# An Acidic Face and Its Partners: A Nanobody on an Hpt Domain

One glutamate in the middle of this site is gripped from two sides, by an arginine from the first binding loop of the nanobody and another from the third. It belongs to an Hpt domain-containing protein from Tranquillimonas rosea, one of a family of helical domains that relay phosphoryl groups in bacterial signalling. All the structures and outcomes below are computed by a prediction model; no assay has measured any of them.

Target sequence: MNRASSQAQFDGQVSAIRDQFLAGLPDRILEMEALCVALRRAPDRGRIDQLGMHLHKIAGIAGSLGYARLGETARRADATVSQAPAEASAAALWHEIEAQVEQCLDDMEDALDALDRSA

Starting nanobody: QVQLVESGGALVQPGGSLRLSCAASGFTISRKAVRWYRQAPGKEREWVAGMMGFSGSTSYEDSVKGRFTISRDDARNTVYLQMNSLKPEDTAVYYCNVGRESGYWGQGTQVTVSS

Backbone model:
């Protein structure tokens, strides 16, 4: 396989990963919004941990796909959740991450809107 | 020139059903996330359900799961909220929304569940 052929295969793999990430955003946004609604009513650690799993997945890939602010905001919130001790107050954790989660939701919706414009 | 117009609100008995409509103009509704909110007297507006545009994925607030269904008719550029097994606590003005809370809102449609 020559260098031009290998580069084309690599670029195709990155594009497929971006497409897969974007295809999953609708479900991720709605799931995270529902968690936020529940947490505003009554903070609980289980739902914070569910948000943490979403944030962790976003943080692991979004920056490398060109979504720099989304990736950084998710990384900061993920770190807060993952580093919290087991006995930490759910209300305090939610208070600490709420704005970052809302920013991630806005940035993910912006990513979908940008895709619609390019179509 | 984006407009959202809700309709279908009415007075119904407990256990009854209603279908709300959110007719959109100025954009293609299947390309945007559409959300339903409601505001009961003396309370803050609360999220009820959402539907993502292209994928059609849906999500619901816990108290309405299994009773409410959001759907879309692309030919009519309209989103619906089918509400079954209605309870007095579902009494509220219902709004549809595009672009999250700072985006576009309709004027609302009143749903009253009372014996």
């Amino acid at each position: 396989m020559n260098r031009a052929s290998s580069q084309a295969q690599f670029d195709g793999q990155v594009s497929a990963i971006r497409d897969q990430f974007l295809a999953g955003l609708p479900d991720r946004i709605l799931e995270m919004e529902a968690l936020c609604v529940a947490l505003r009513r009554a903070p609980d650690r289980g739902r914070i941990d569910q948000l943490g799993m979403h944030l962790h997945k976003i943080a692991g890939i979004a920056g490398s796909l060109g979504y720099a602010r989304l990736g950084e905001t998710a990384r900061r919130a993920d770190a807060t959740v993952s580093q919290a001790p087991a006995e930490a107050s759910a209300a305090a954790l939610w208070h600490e991450i709420e704005a970052q989660v809302e920013q991630c939701l806005d940035d993910m919706e912006d990513a979908l809107d940008a895709l619609d414009r390019s179509a | 020139q984006v407009q959202l117009v809700e309709s279908g609100g009415a007075l119904v008995q407990p256990g009854g059903s209603l279908r709300l409509s959110c007719a959109a103009s100025g954009f293609t509704i299947s390309r945007k996330a559409v959300r339903w909110y409601r505001q009961a007297p003396g309370k803050e507006r609360e999220w009820v359900a959402g539907m993502m545009g292209f994928s059609g994925s849906t999500s619901y607030e816990d108290s309405v799961k299994g009773r409410f269904t959001i759907s879309r008719d692309d030919a009519r550029n309209t989103v619906y909220l089918q509400m079954n097994s209605l309870k007095p606590e579902d009494t509220a003005v219902y709004y549809c929304n595009v672009g999250r809370e700072s985006g576009y809102w309709g004027q609302g449609t009143q749903v009253t569940v009372s014996s």

Numbering simply counts along each chain. The glutamate is the target's Glu109, and its neighbours include Glu33, Glu102, Asp106, Asp113 and Asp116, so much of the surface is negatively charged. In the starting model, the binder's Arg100 (CDR3) forms salt bridges with Glu33, Glu102 and Asp106 and packs against Leu105 and Glu109. Its Arg35 (CDR1) bridges Glu33 and Glu109. At the edge, Arg31 and Lys32 pair with Asp116 and Asp113. Met52 (CDR2) covers a greasier patch, Pro26 and Leu30. The binder's framework meets the target's Arg41 through Glu46 and Glu61, while Trp47 lies on Ala34 and Val37.

## The charged contacts of CDR1 and CDR3

The first design puts lysine in place of Arg31, the CDR1 residue that forms a salt bridge with the target's Asp116. It scores level with the parent sequence, which is kept. Lys31 only grazes Asp116, so the original salt bridge probably contributes little to the predicted binding.

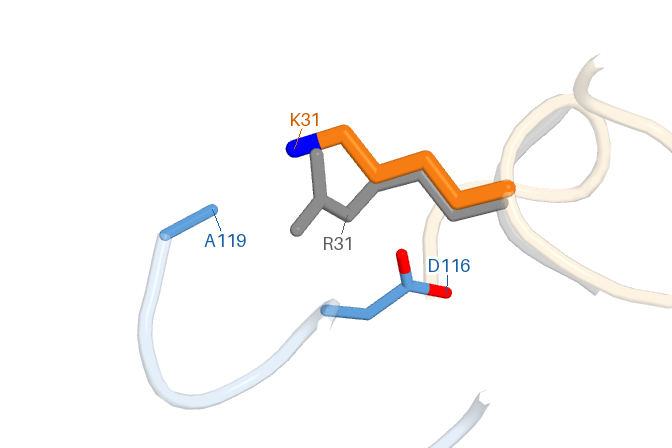
Lysine in place of Arg31, with the old side chain gray, the new one orange and the target's Asp116 and Ala119 blue. Dashes in these pictures mark polar contacts in a single prediction; some don't hold up in repeat predictions, and the text doesn't count them.

Next comes asparagine in place of Arg100, the CDR3 residue bridging Glu33, Glu102 and Asp106. The design scores far below the parent sequence, which stays, and the model no longer settles on a trustworthy placement for the binder. Asparagine is polar but uncharged, so the likely loss is the positive charge that faced three acids.

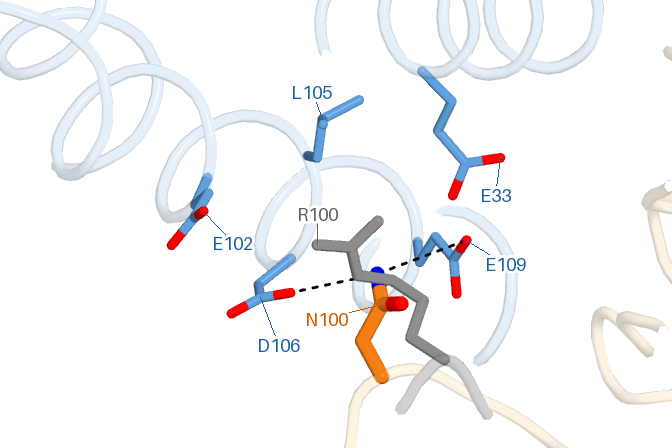
Asparagine in place of Arg100, with the target's Glu33, Glu102, Leu105, Asp106 and Glu109.

Methionine in place of Arg35 tests the other central arginine, which packs on Glu33 and forms salt bridges with Glu33 and Glu109. Predicted binding is impaired severely, and the parent sequence is unchanged. No reliable pose emerges. Methionine is long but carries no charge, which probably leaves the two glutamates without a partner.

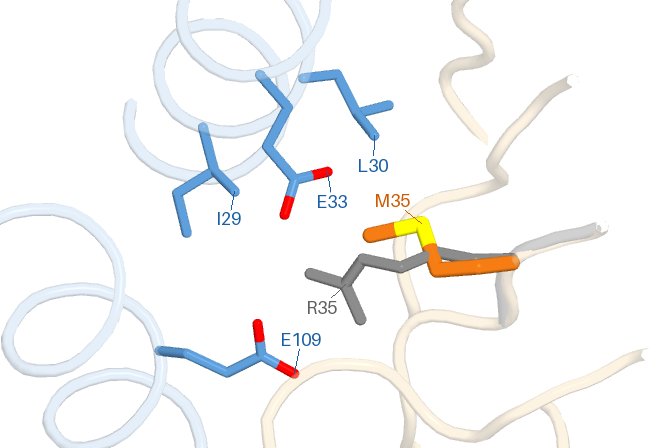
Methionine in place of Arg35, laid onto the earlier design's pose, with the target's Ile29, Leu30, Glu33 and Glu109.

## The CDR2 patch around Pro26

Attention moves to CDR2, with threonine in place of Met52, which rests on the target's Pro26 and Leu30. This design is predicted to bind about as well as the parent sequence, which remains in place. Thr52 still touches Pro26 and Leu30, and adds contact and a hydrogen bond with Asp27. The polar gain may offset the smaller greasy surface.

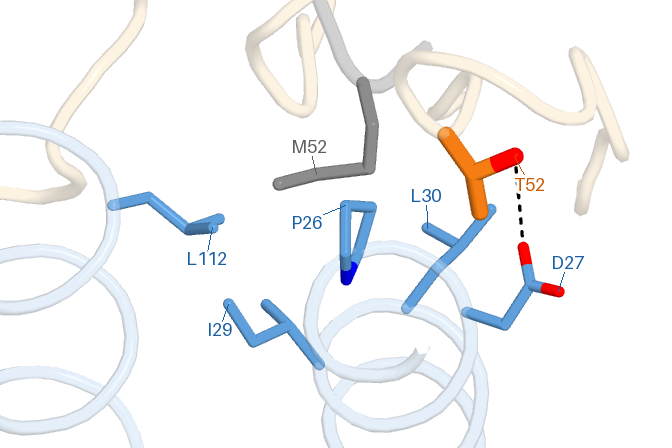
Threonine in place of Met52, with the target's Pro26, Asp27, Ile29, Leu30 and Leu112.

Isoleucine in place of the same Met52 keeps the side chain greasy but changes its shape. Again there is no real difference in score, and the parent sequence carries on. Ile52 packs on Pro26 and Leu30 just as methionine does, a plausible result of swapping one hydrophobic side chain for another.

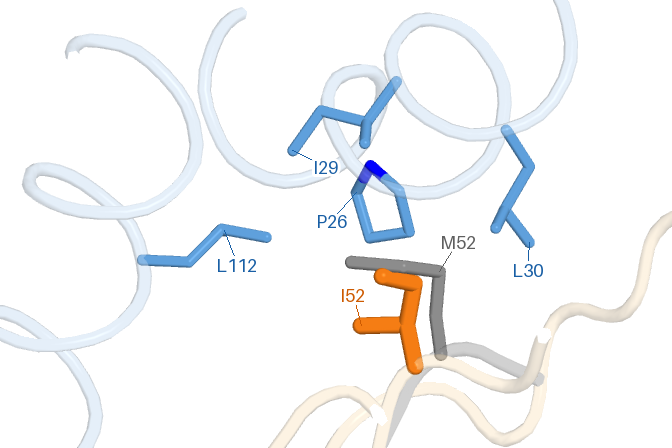
Isoleucine in place of Met52, with the target's Pro26, Ile29, Leu30 and Leu112.

## The acidic centre, from CDR3 and CDR1

Tyrosine in place of Arg100 offers a large aromatic side chain where the arginine bridges Glu33, Glu102 and Asp106. The design scores plainly below the parent sequence, which is retained. The model cannot place this binder with confidence. Size and a hydroxyl group apparently do not make up for the missing positive charge.

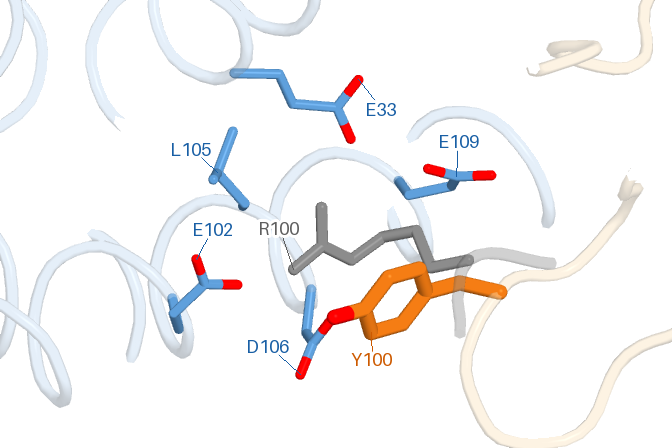
Tyrosine in place of Arg100, laid onto the earlier design's pose, with the target's Glu33, Glu102, Leu105, Asp106 and Glu109.

Glutamate in place of Ala33 alters a CDR1 residue that has no steady contact with the target. It is predicted to impair binding, a plain drop, and the parent sequence holds. The binding pose becomes uncertain. The likely reason is charge: the replacement brings another negative group to a surface already rich in acids.

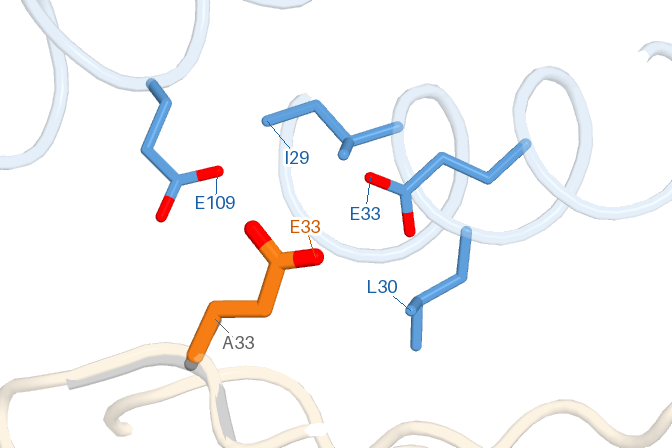
Glutamate in place of Ala33 of the binder, laid onto the earlier design's pose, with the target's Ile29, Leu30, Glu33 and Glu109.

Histidine in place of Arg100 again removes the residue that spans Glu33, Glu102 and Asp106. The score falls far below that of the parent sequence, which is kept, and the predicted position of the binder cannot be trusted. Histidine is shorter than arginine and mostly uncharged at neutral pH, so it is probably a weak partner for these acids.

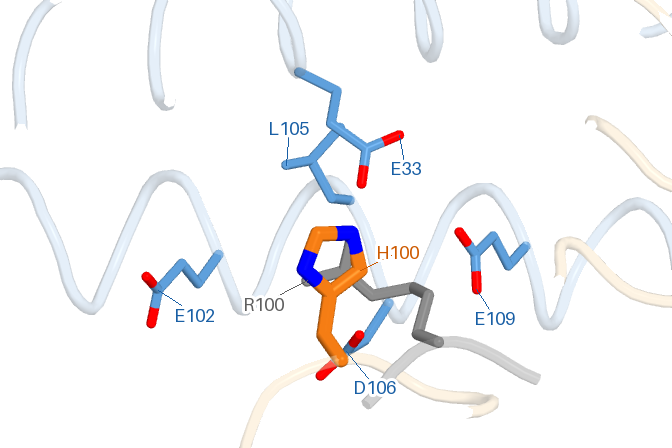
Histidine in place of Arg100, with the target's Glu33, Glu102, Leu105, Asp106 and Glu109.

Isoleucine in place of Arg100 sets a purely greasy side chain against the same three acids, with Leu105 alongside. This design too scores far below the parent sequence, which stands. It yields no dependable pose. Leu105 might welcome isoleucine, but the surrounding acids probably do not.

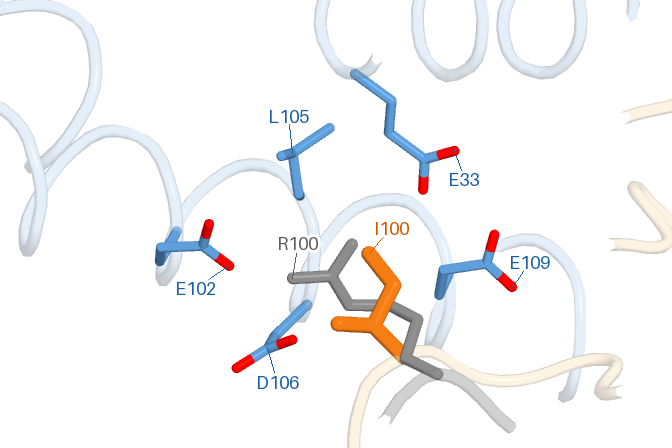
Isoleucine in place of Arg100, with the target's Glu33, Glu102, Leu105, Asp106 and Glu109.

## CDR2 and the edge near Asp116

Glutamine in place of Met52 returns to the residue lying on Pro26 and Leu30. The design is on a par with the parent sequence, which stays. Gln52 packs on Pro26 and Asp27, and its side chain hydrogen-bonds to the backbone of Asp27. As with threonine, new polar contact may balance lost greasy contact.

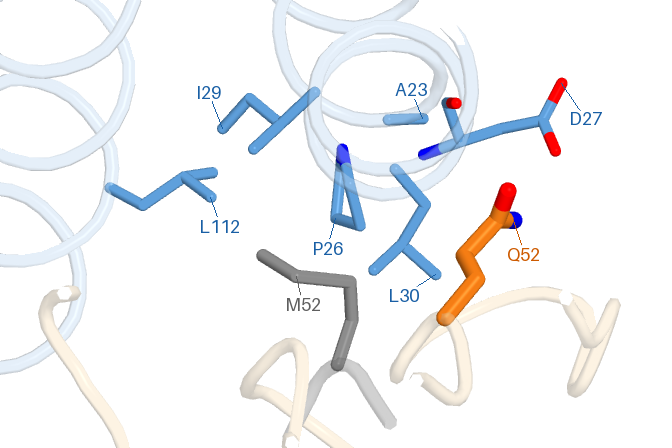
Glutamine in place of Met52, with the target's Ala23, Pro26, Asp27, Ile29, Leu30 and Leu112.

Proline in place of Arg31 removes the charge that pairs with Asp116. Predicted binding hardly moves, and the parent sequence is not replaced. Pro31 packs on Asp116, while the neighbouring Lys32 loses its salt bridge with Asp113 and the binder's Arg38 comes near the target's Arg41, like charge facing like. That the score survives all this suggests these edge contacts matter little to it.

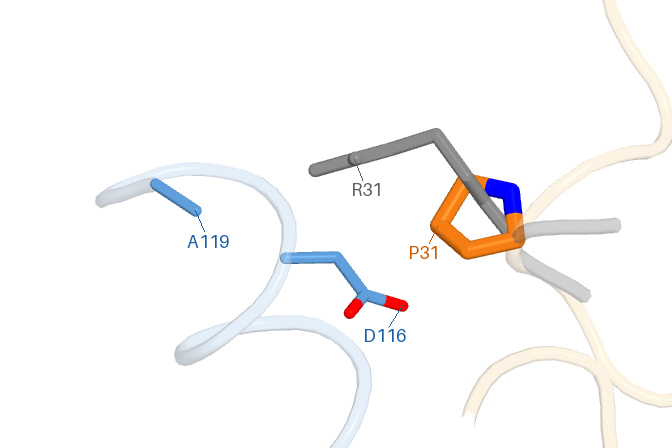
Proline in place of Arg31, with the target's Asp116 and Ala119.

Asparagine in place of Met52 puts a short polar side chain over Pro26 and Leu30. It is predicted to improve binding by a large margin, and this design becomes the parent sequence. Asn52 packs on Pro26 and Asp27 and hydrogen-bonds to Asp27. Polarity suits Asp27, but threonine made a similar bond without any gain, so the contacts do not explain the size of the improvement.

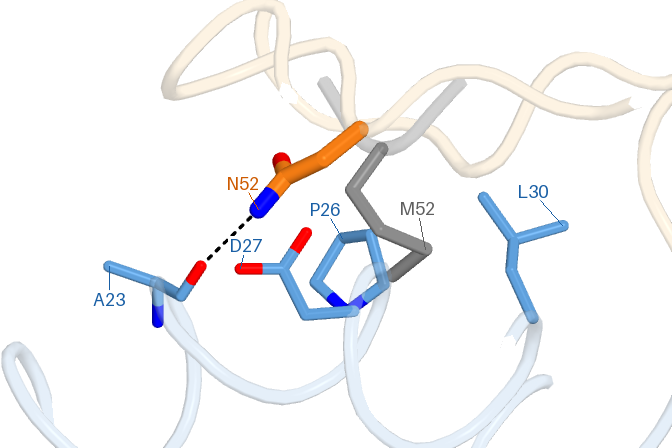
Asparagine in place of Met52, the old binder laid onto the new pose, with the target's Ala23, Pro26, Asp27 and Leu30.

Glutamate in place of Arg31 reverses the charge at the edge. In the new parent sequence, Arg31 only brushes Leu112, Leu115 and Asp116. The design scores below that parent, a plain loss, so the parent remains. Glu31 merely skims Asp116, and Arg38 again sits near the target's Arg41. Repulsion between Glu31 and Asp116 is a likely cause, since neither lysine nor proline at this position did harm.

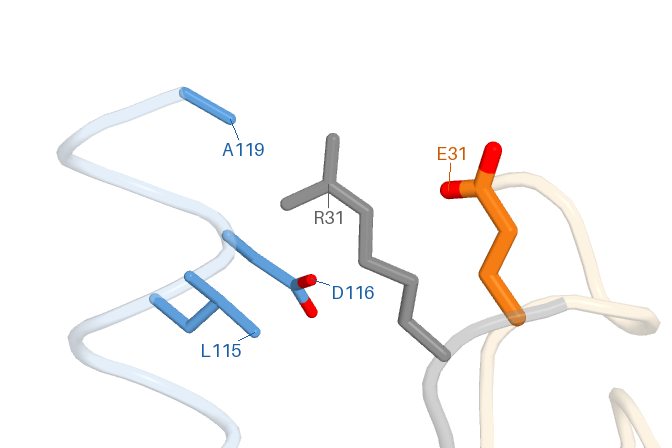
Glutamate in place of Arg31, with the target's Leu115, Asp116 and Ala119.

Valine in place of Ser57 changes a CDR2 residue that lightly touches the target's Asp27. Binding is predicted to be impaired, plainly though not drastically, and the parent sequence is kept. Val57 makes fuller contact with Asp27, yet a greasy side chain is probably a poor match for a charged one.

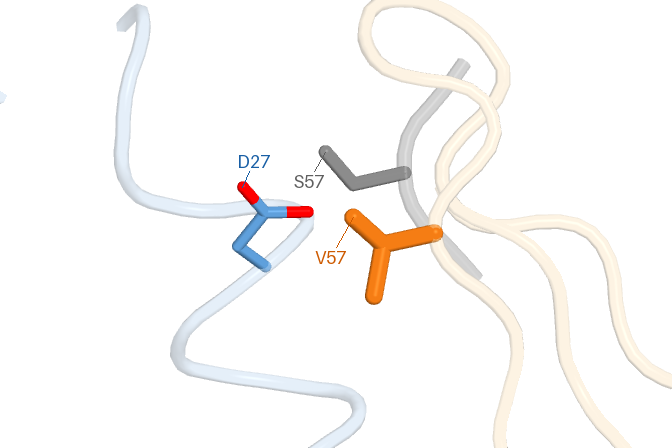
Valine in place of Ser57, with the target's Asp27.

## Arg100, position 52 and position 33

Threonine in place of Arg100 removes the salt bridges with Glu33, Glu102 and Asp106, along with packing on Leu105, Asp106 and Glu109. The design scores far below the parent sequence, which continues. The model offers no placement worth relying on. Threonine is small and uncharged, so it can probably replace neither the reach nor the charge of arginine.

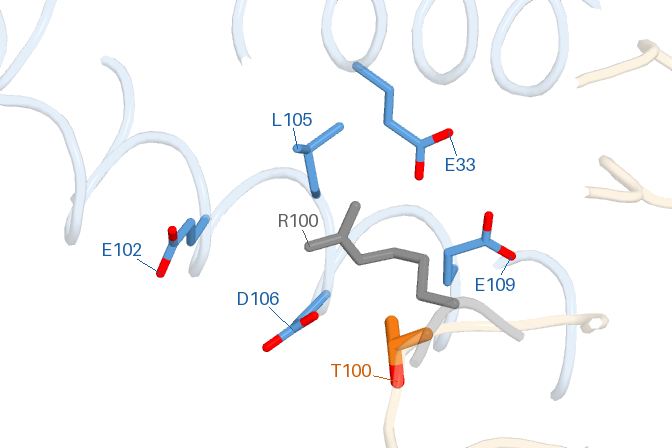
Threonine in place of Arg100, with the target's Glu33, Glu102, Leu105, Asp106 and Glu109.

Tyrosine in place of Asn52 exchanges a small side chain, packed on Pro26 and hydrogen-bonded to Asp27, for a large aromatic one. The design scores clearly above its parent and becomes the parent sequence. Tyr52 packs on Pro26, Ile29, Leu30 and Leu112 and hydrogen-bonds to Glu109. Nearby, Arg35 packs on Glu33 and Ser55 on Pro26, while a hydrogen bond from the backbone of Gly99 to Glu109 disappears and Arg38 again nears Arg41. Tyrosine probably helps by joining a broad greasy surface to a polar group.

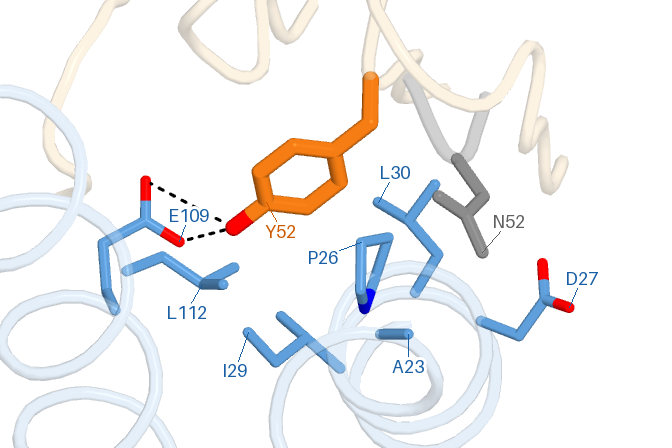
Tyrosine in place of Asn52, with the target's Ala23, Pro26, Asp27, Ile29, Leu30, Glu109 and Leu112.

Glycine in place of Ala33 trims a CDR1 residue that just reaches the target's Glu109. This design is predicted to improve binding, and it takes over as the parent sequence. Gly33 meets Glu109 as lightly as alanine did. Elsewhere, Phe54 gains packing on Leu112, and Ser59 loses a hydrogen bond to the backbone of Leu30. These mixed changes do not clearly explain the gain.

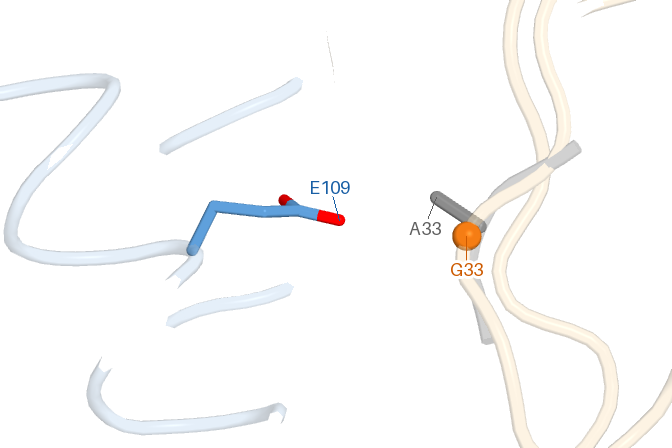
Glycine in place of Ala33 of the binder, with the target's Glu109.

Arginine in place of Tyr52 adds positive charge where tyrosine packs on Pro26, Ile29, Leu30, Glu109 and Leu112 and hydrogen-bonds to Glu109. The score drops far below that of the parent sequence, which is retained, and confidence in the pose is lost. Arginine gives up the aromatic ring and puts charge beside greasy residues, which may contribute, but the contacts cannot settle why the loss is so large.

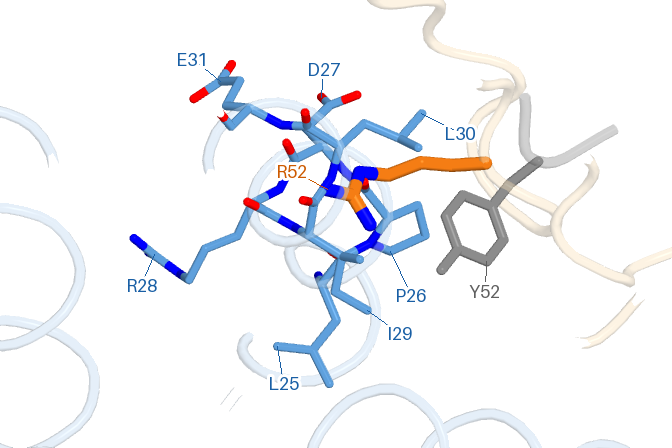
Arginine in place of Tyr52, laid onto the earlier design's pose, with the target's Leu25, Pro26, Asp27, Arg28, Ile29, Leu30 and Glu31.

Leucine in place of Arg100 tries a greasy side chain against Glu33, Glu102 and Asp106, with Leu105 close by. It is predicted to impair binding severely, and the parent sequence is unchanged. No convincing pose is found. As with isoleucine, the probable problem is an uncharged side chain among acids.

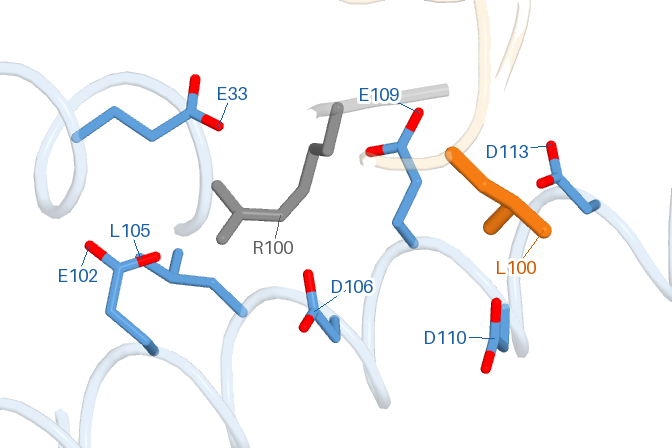
Leucine in place of Arg100, laid onto the earlier design's pose, with the target's Glu33, Glu102, Leu105, Asp106, Glu109, Asp110 and Asp113.

## What this target wants from a binder

The overall best design carries glycine in place of Ala33 and tyrosine in place of Met52, the latter reached by way of asparagine. It is predicted to bind far better than the starting nanobody, with a confidently modelled interface.

Best design: QVQLVESGGALVQPGGSLRLSCAASGFTISRKGVRWYRQAPGKEREWVAGMYGFSGSTSYEDSVKGRFTISRDDARNTVYLQMNSLKPEDTAVYYCNVGRESGYWGQGTQVTVSS

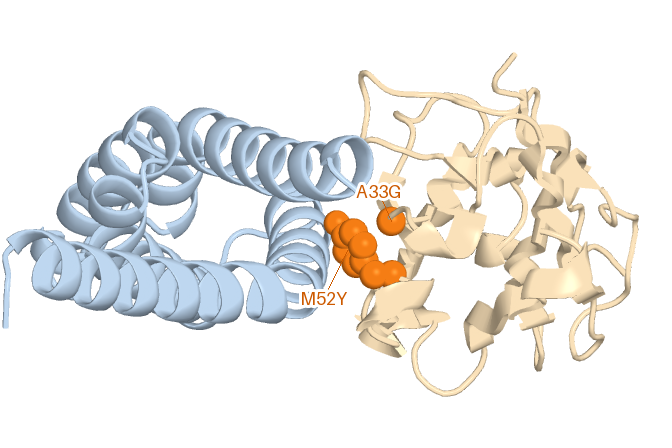
The whole final complex, with the target pale blue, the binder pale orange and the side chains that differ from the start shown as orange spheres.

The predictions favor, above all, positive charge facing the acidic centre. Arg100 is the clearest case: asparagine, tyrosine, histidine, isoleucine, threonine and leucine all score below it. Lysine was not tried there, so the need for arginine in particular is unproven. Arg35 appears to play a similar part, though only methionine tested it.

Position 52 favors tyrosine, which can cover Pro26, Ile29, Leu30 and Leu112 while bonding to Glu109. Threonine, isoleucine and glutamine merely equal methionine, asparagine does much better, and tyrosine improves on asparagine. Arginine is best avoided here, even with acids nearby.

Position 33 favors a very small side chain: glycine scores above alanine, and glutamate scores below it. Position 31 tolerates arginine, lysine or proline, but not the negative charge of glutamate. At position 57, serine is preferred to valine, the only alternative tried.

Other contacts in the final model remain untested. Glu46 and Glu61 pair with the target's Arg41, Asp62 pairs with its Arg47, and Trp47 packs on Glu33, Ala34 and Val37; all seem sensible to keep. Arg38, close to the target's Arg41, places like charges together and may be worth examining. The broad pattern is to meet acids with positive charge, to cover the patch around Pro26 and Leu30 with an aromatic side chain that also has a polar group, and to keep added negative charge away from the acidic face.